A single lysine stands out on the helical site of this target, an outer membrane efflux protein from Anaerovirgula multivorans. Four side chains of the starting design gather around it, one forming a salt bridge. That design is a 76-residue minibinder that lays two helices against the site. All structures and binding outcomes here are computer predictions, and none is a laboratory measurement.

Target sequence: MSITILIYPSVEISVRKAYMDMIDAYESVVMLEQTERQLQKAYDVTRVKYENGLGTNIELLEIVNQLKEIKLNKSKAQLGYNLANKQFEISYGVGLSSTP

Starting binder sequence: TTLKEILEELKKLFADIEKHRDALKKMIKDVADSDDSRSSRRRDRGDELAEILKRLSKNAGQIKSIISKLEKIIKS

Modelled complex:
């Protein structure tokens, strides 16, 4: 009885933490995808300006660099989601079953 | 599954960043070699390119580290 009670609360804390981490990572990916779409639009506008002699090549290079940074951050968030999801599955399996 | 897909995406991004860094180094050299290199506008351009290169090099280092870790996880 008391062993079950002590184990159950610690499993609940672990499952809740993994779930919250998973939600945070998912929200980060969604936000980064939105930012990527906005940067792609900014690139398109800036490219047209440059082609019409109204902007500089440096402006285009800055947006290209920002797009690469967003792709990196998105990959990092996707890795965070994978880790949180595996931790959630492990925590849930310890609490209910050992099946992965 | 997703880890292997992320690794392949990061490898492609790393290669793209390295190609971009090489192009930036050439542009910075071209700015430095110009007859108008004393122009304040041209020096500002060189400084802006150098800052972009610095950020890109930092990102390349981060990606290289992540790729190394992911390769060990996937191969183990």
């Amino acid at each position: 009885m008391s062993i079950t009670i002590l184990i159950y609360p610690s499993v609940e804390i672990s499952v809740r933490k993994a779930y919250m981490d998973m939600i945070d990572a998912y929200e980060s990916v969604v936000m980064l995808e939105q930012t990527e779409r906005q940067l792609q639009k900014a690139y398109d506008v800036t490219r047209v300006k440059y082609e019409n002699g109204l902007g500089t090549n440096i402006e285009l290079l800055e947006i290209v660099n920002q797009l690469k940074e967003i792709k990196l951050n998105k990959s990092k968030a996707q890795l965070g989601y994978n880790l949180a999801n595996k931790q959630f599955e492990i925590s849930y399996g310890v609490g209910l079953s050992s099946t992965p | 599954t997703t880890l292997k897909e992320i690794l392949e995406e990061l490898k492609k991004l790393f290669a793209d960043i390295e190609k971009h860094r090489d192009a930036l180094k050439k542009m910075i050299k071209d700015v430095a070699d110009s007859d108008d290199s004393r122009s304040s506008r041209r020096r500002d351009r060189g400084d802006e390119l150098a800052e972009i290169l610095k950020r890109l090099s930092k990102n390349a280092g981060q990606i290289k580290s992540i790729i190394s870790k992911l390769e060990k996880i996937i191969k183990s």

The lysine is target K68. Mutations always refer to the binder, and each mutant is compared with the parent, the best design up to that point.

What does T2Y do in the loop at the start of the binder?

Result: It is predicted to be severely damaging. Binder T2 has no lasting contact with the target, whereas the tyrosine rests against target N82. The added contact does not explain the loss, and the starting design remains the parent.

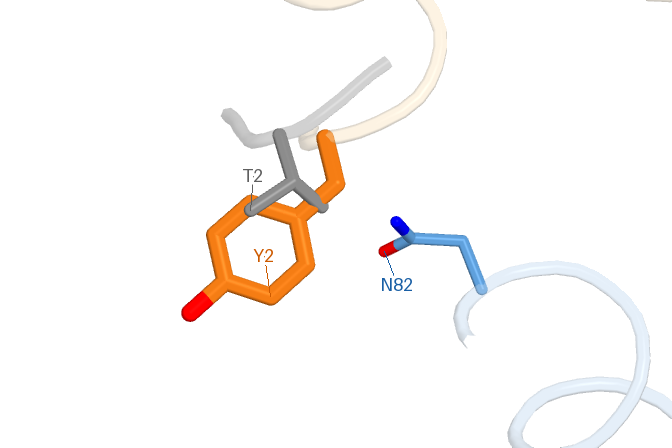
T2Y beside target N82, with the old side chain in gray, the new one in orange and target residues in blue. The close-ups each come from a single predicted structure, whose polar contacts are dashed; the text goes by what most predictions agree on, which may be fewer bonds.

How does R55K/L56N fare in the middle of helix 2?

Result: The modelled interaction gets much weaker. In the parent, R55 forms salt bridges with target E62 and E69, and L56 lies against target N65. The mutant has no reliable placement on the target. Lysine keeps the charge but may bridge two carboxylates less well, while asparagine gives up a hydrophobic surface. Either mutation could be responsible.

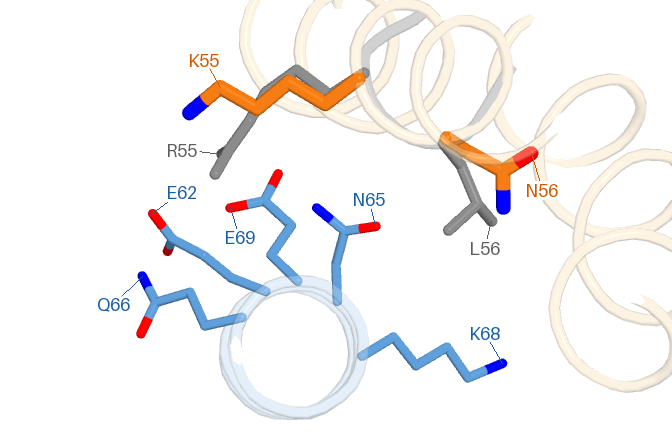
R55K/L56N with target E62, N65, Q66, K68 and E69.

What happens with H20L, in helix 1?

Result: It is predicted to boost binding, and this mutant becomes the parent. The histidine sits against target K68, while the leucine only grazes target L61 and V64. A nonpolar side chain may suit those hydrophobic neighbors better, though such light contacts do not fully account for the gain.

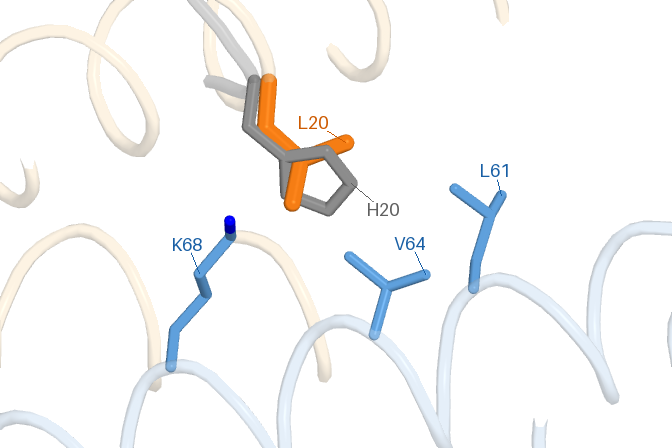
H20L with target L61, V64 and K68.

What about I6Y/I52P, with one mutation in each helix?

Result: The pair is predicted to destabilize the complex greatly, and no dependable binding position emerges. In the parent, I6 fits against target Q78 and L79, and I52 against target L61 and N65. Tyrosine may be too bulky, and proline removes a backbone hydrogen bond from the helix, but this mutant cannot separate the two effects.

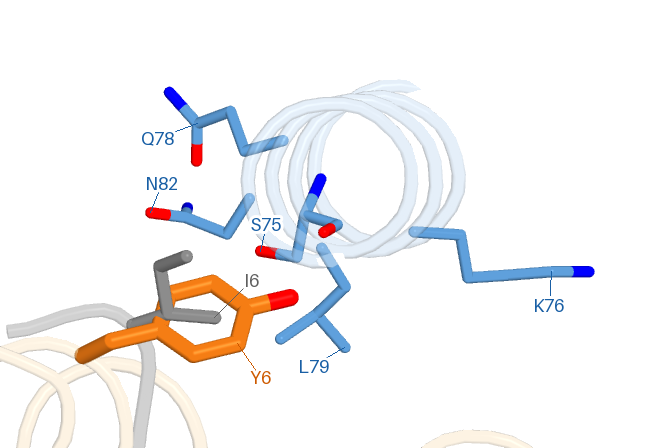
I6Y laid onto the parent's pose, with target S75, K76, Q78, L79 and N82.

How does the complex respond to I63R, in helix 2?

Result: Predicted binding falls sharply. Binder I63 makes a hydrophobic contact with target L72, and with arginine the binder can no longer be placed with confidence. A long, charged side chain is probably a poor partner for that leucine.

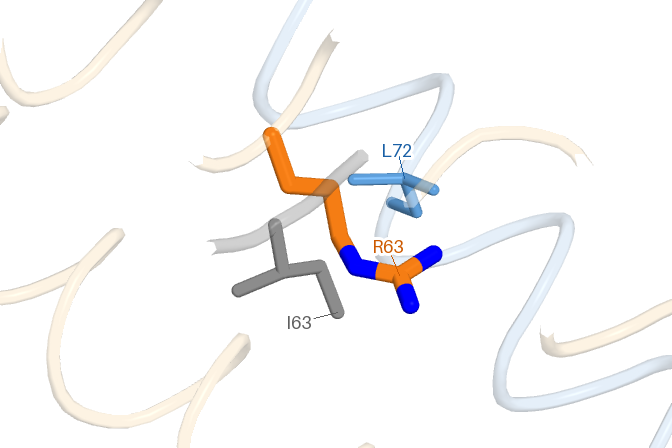
I63R with target L72.

What does I6F do, early in helix 1?

Result: It is predicted to diminish binding severely. The mutant has no trustworthy pose to replace the one in which I6 meets target Q78 and L79. Phenylalanine is hydrophobic and lacks tyrosine's hydroxyl, so the likely difficulty is the size and shape of an aromatic ring here.

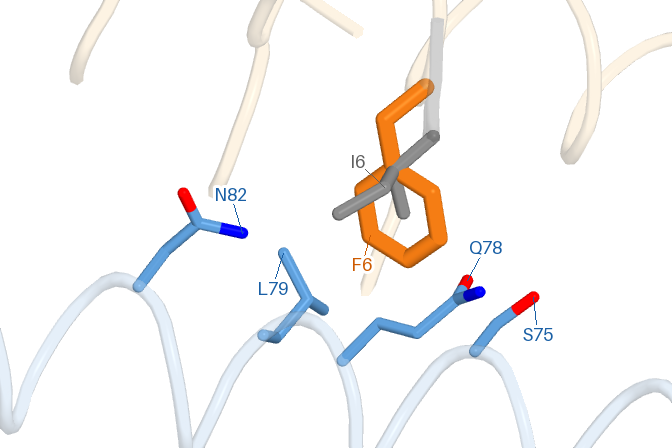
I6F laid onto the parent's pose, with target S75, Q78, L79 and N82.

What follows from S68A, late in the binder's helix 2?

Result: It is predicted to be tolerated, with essentially no change. Neither serine nor alanine makes a steady contact with the target, so the hydroxyl appears to contribute little. The parent keeps its serine.

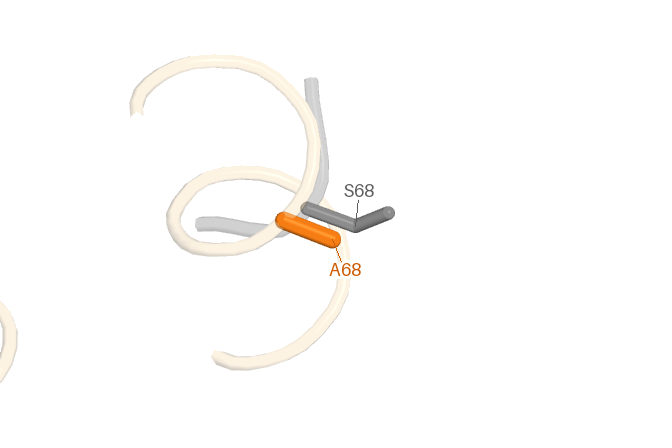
S68A, with no target residue near enough to be drawn.

How does E48H fare in helix 2?

Result: The modelled interaction stays about the same, and the mutation is not carried forward. Glutamate and histidine both lean on target I58, which suggests that this contact does not depend on a negative charge.

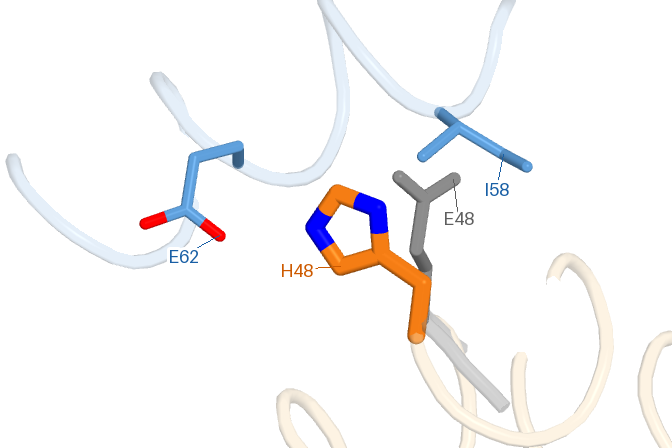
E48H with target I58 and E62.

What is the effect of D16S/L20T, a turn apart in helix 1?

Result: Together they are predicted to diminish binding. Binder position 16 trades its salt bridge to target K68 for a hydrogen bond. T20 also settles against that lysine, in place of leucine's light touch on target L61 and V64. The lost charge or the smaller, more polar residue at position 20 could be the cause.

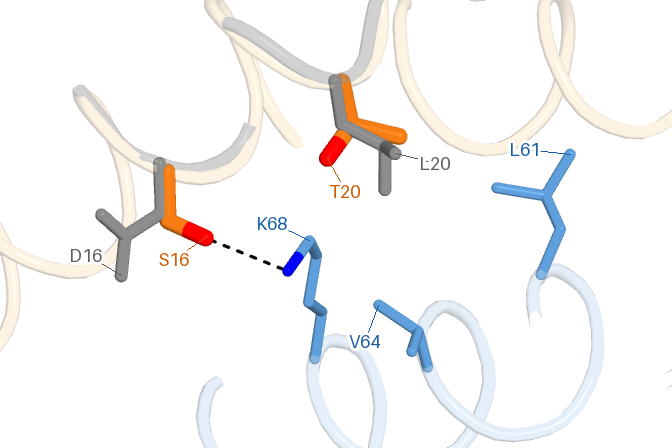
D16S/L20T with target L61, V64 and K68.

What happens with T1L/L13V, in the opening loop and helix 1?

Result: The combination is predicted to be highly damaging, leaving the binder without a credible pose. In the parent, the backbone of T1 hydrogen-bonds to target N82, and L13 nestles among target K68, K71 and L72. Valine may be too short to reach all three, although an effect of T1L cannot be excluded.

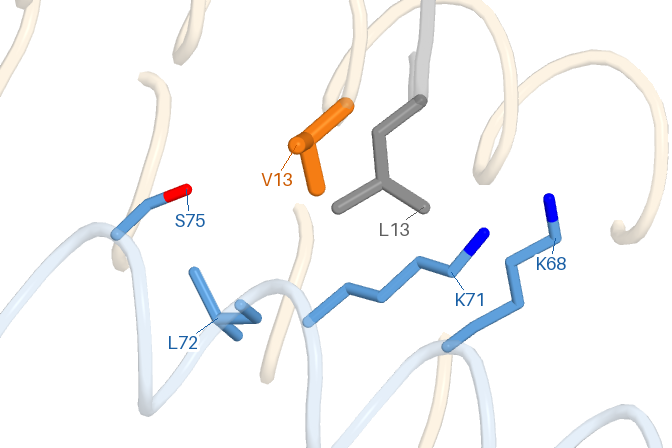
L13V with target K68, K71, L72 and S75.

What does I52P do on its own?

Result: It is predicted to destabilize the complex, though less than I6Y/I52P. Isoleucine covers target L61 and N65, whereas proline merely brushes target E62 and N65. New contacts from binder D16 to target K68, and from binder L20 to target V64 and K68, do not compensate. Lost packing and helix strain are both plausible causes. The comparison also suggests that I6Y added to the earlier damage.

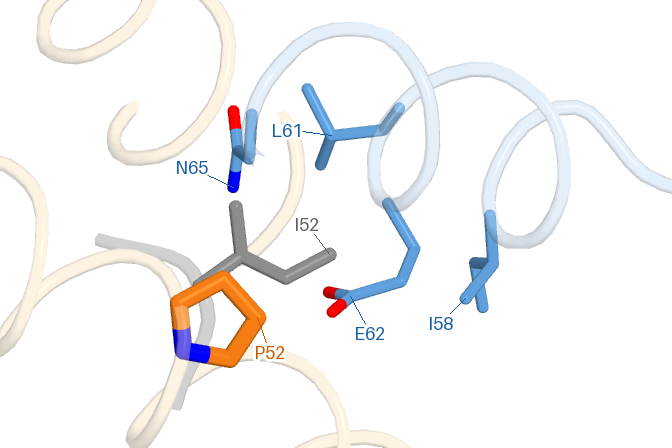
I52P with target I58, L61, E62 and N65.

How does R41E/I52V fare, with both mutations in helix 2?

Result: The modelled interaction gets weaker. Binder position 41 has no steady target contact with either charge. V52 still meets target N65 but no longer reaches target L61, and binder E48 loses target I58, while binder D16 and L20 gain packing on target K68 and V64, respectively. As with proline, the missing leucine contact may matter, but the charge reversal could contribute too.

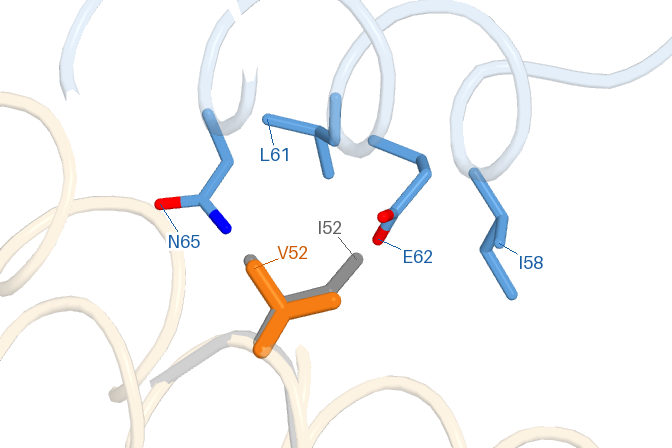
I52V with target I58, L61, E62 and N65.

What about M27L/E48Y, in helices 1 and 2?

Result: This mutant is predicted to be damaging. Binder M27 lies against target N57 and L61, which the shorter leucine scarcely reaches. Y48 keeps the contact with target I58 and adds a hydrogen bond to target E62. Binder D16 and L20 again gain packing on target K68 and V64, but binder I52 loses target L61. Thinner coverage of that leucine may outweigh the gains, though neither mutation is tested alone.

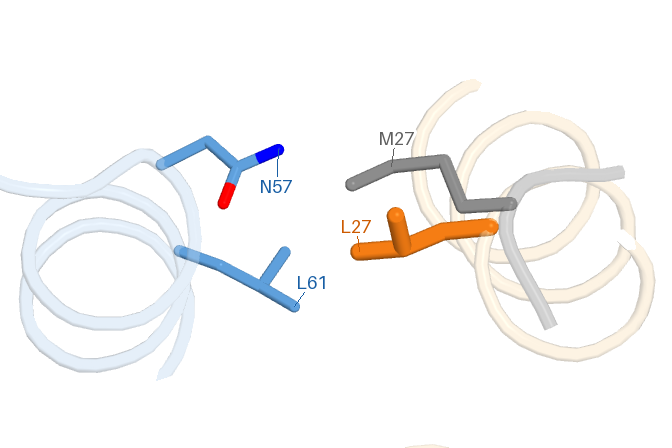
M27L with target N57 and L61.

How does the complex respond to L56F, in helix 2?

Result: The mutation is predicted to diminish binding. Leucine contacts only target N65, while phenylalanine spreads across target V64, N65 and K68, and binder L20 gains contacts with target V64 and K68. Yet binder I52 loses its hold on target L61. The ring may shift the helix enough to spoil a more useful contact.

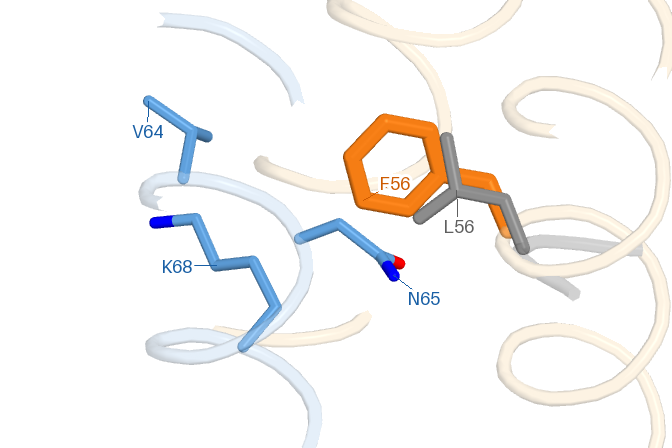
L56F with target V64, N65 and K68.

What is the effect of I17D/L49V, one in each helix?

Result: A large destabilization of the complex is predicted. Binder I17 and L49 sit against target K68 and I58, respectively, and both replacements make only faint contact. The salt bridge from binder D16 to target K68 also disappears. An aspartate near a lysine might seem attractive, but position 17 probably serves to cover the lysine's hydrocarbon stem. Shortening position 49 may share the blame.

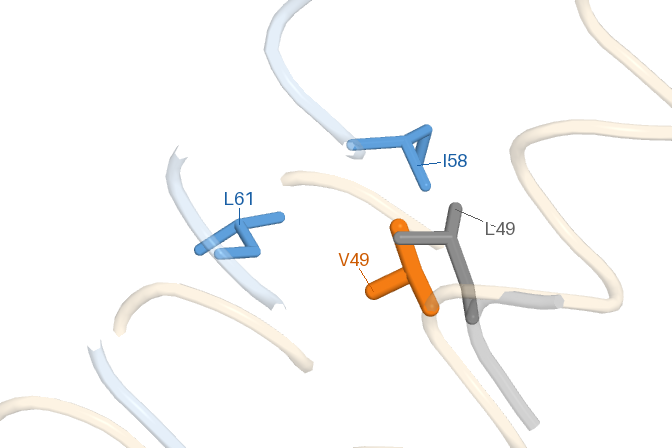
L49V with target I58 and L61.

What does R41M do in helix 2?

Result: Predicted binding is about unchanged, so the parent stays. Neither side chain holds a steady contact with the target, and the positive charge seems dispensable. This makes I52V the likelier culprit in R41E/I52V, although methionine does not test a negative charge.

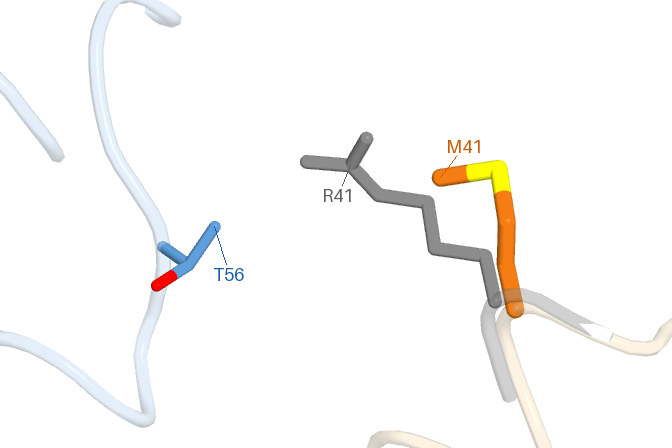
R41M with target T56.

How does L10I fare in helix 1?

Result: The modelled interaction gets far weaker. Binder L10 fits against target S75, while the mutant has no convincing placement. The two side chains are the same size, so shape is the probable cause: isoleucine branches next to the backbone and may not fit the space that leucine fills.

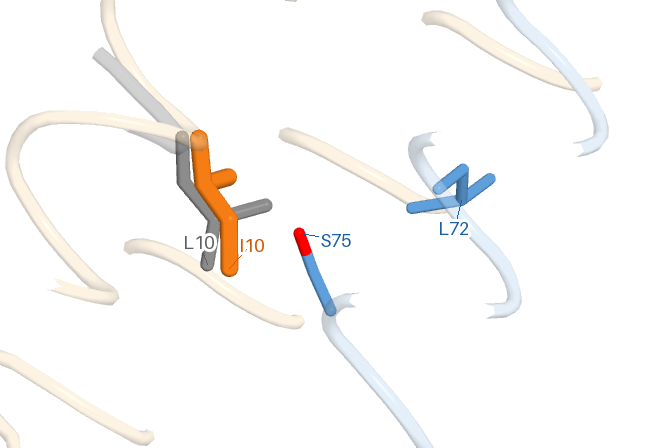
L10I with target L72 and S75.

What happens with D16S/L70I, in helices 1 and 2?

Result: The pair is predicted to be advantageous, and this mutant becomes the parent. S16 hydrogen-bonds to target K68 in place of the salt bridge, I70 keeps leucine's contact with target L79, and binder L20 now rests against target K68. Neither mutation can be credited alone. The salt bridge does appear dispensable in this setting, which hints that L20T drove the loss in D16S/L20T.

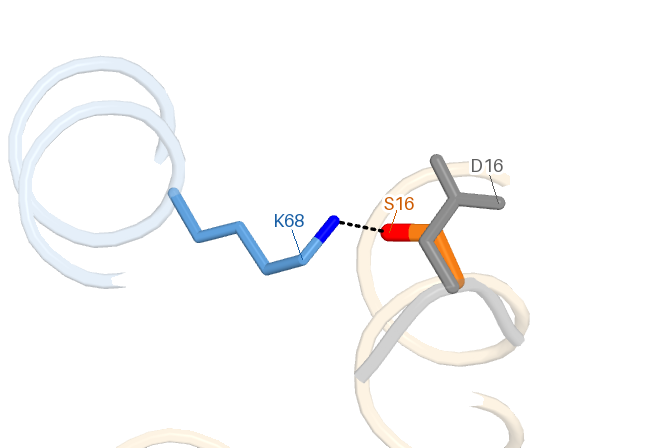
D16S with target K68.

That mutant is the best design overall, carrying D16S/H20L/L70I. It is predicted to bind far better than the starting design, with a confidently modelled interface.

Final binder sequence: TTLKEILEELKKLFASIEKLRDALKKMIKDVADSDDSRSSRRRDRGDELAEILKRLSKNAGQIKSIISKIEKIIKS

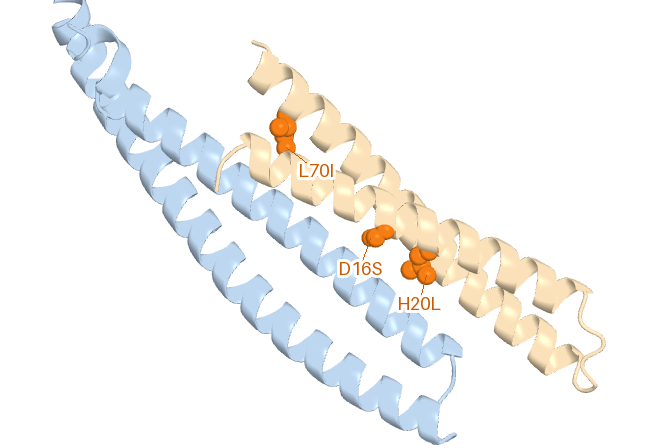
The final complex, with the target in pale blue, the binder in pale orange and the side chains that differ from the start as orange spheres.

What, then, does this target want from a binder? The predictions favor closely fitted aliphatic side chains along both helices. In helix 1, these are binder I6 against target Q78 and L79, binder L10 against target S75, and binder L13, I17 and L20 around target K68, with serine at position 16 supplying a hydrogen bond. Binder M27 and I52 cover target L61, and several mutants with weaker predicted binding loosen that coverage.

Elsewhere in helix 2, the favored design has L56 against target N65, I63 against target L72, and I70 against target L79. Binder R55 pairs with target E62 and E69, although it is never varied alone. Binder positions 41, 48 and 68 each accept a conservative or neutral replacement with little predicted effect.

The predictions disfavor aromatic rings at binder positions 2, 6 and 56, isoleucine at 10, proline at 52 and arginine at 63. Shortening the side chains at 13, 17, 27, 49 or 52 also looks risky, on evidence largely from double mutants. Preserving the fit of existing contacts seems to count for more than adding new ones.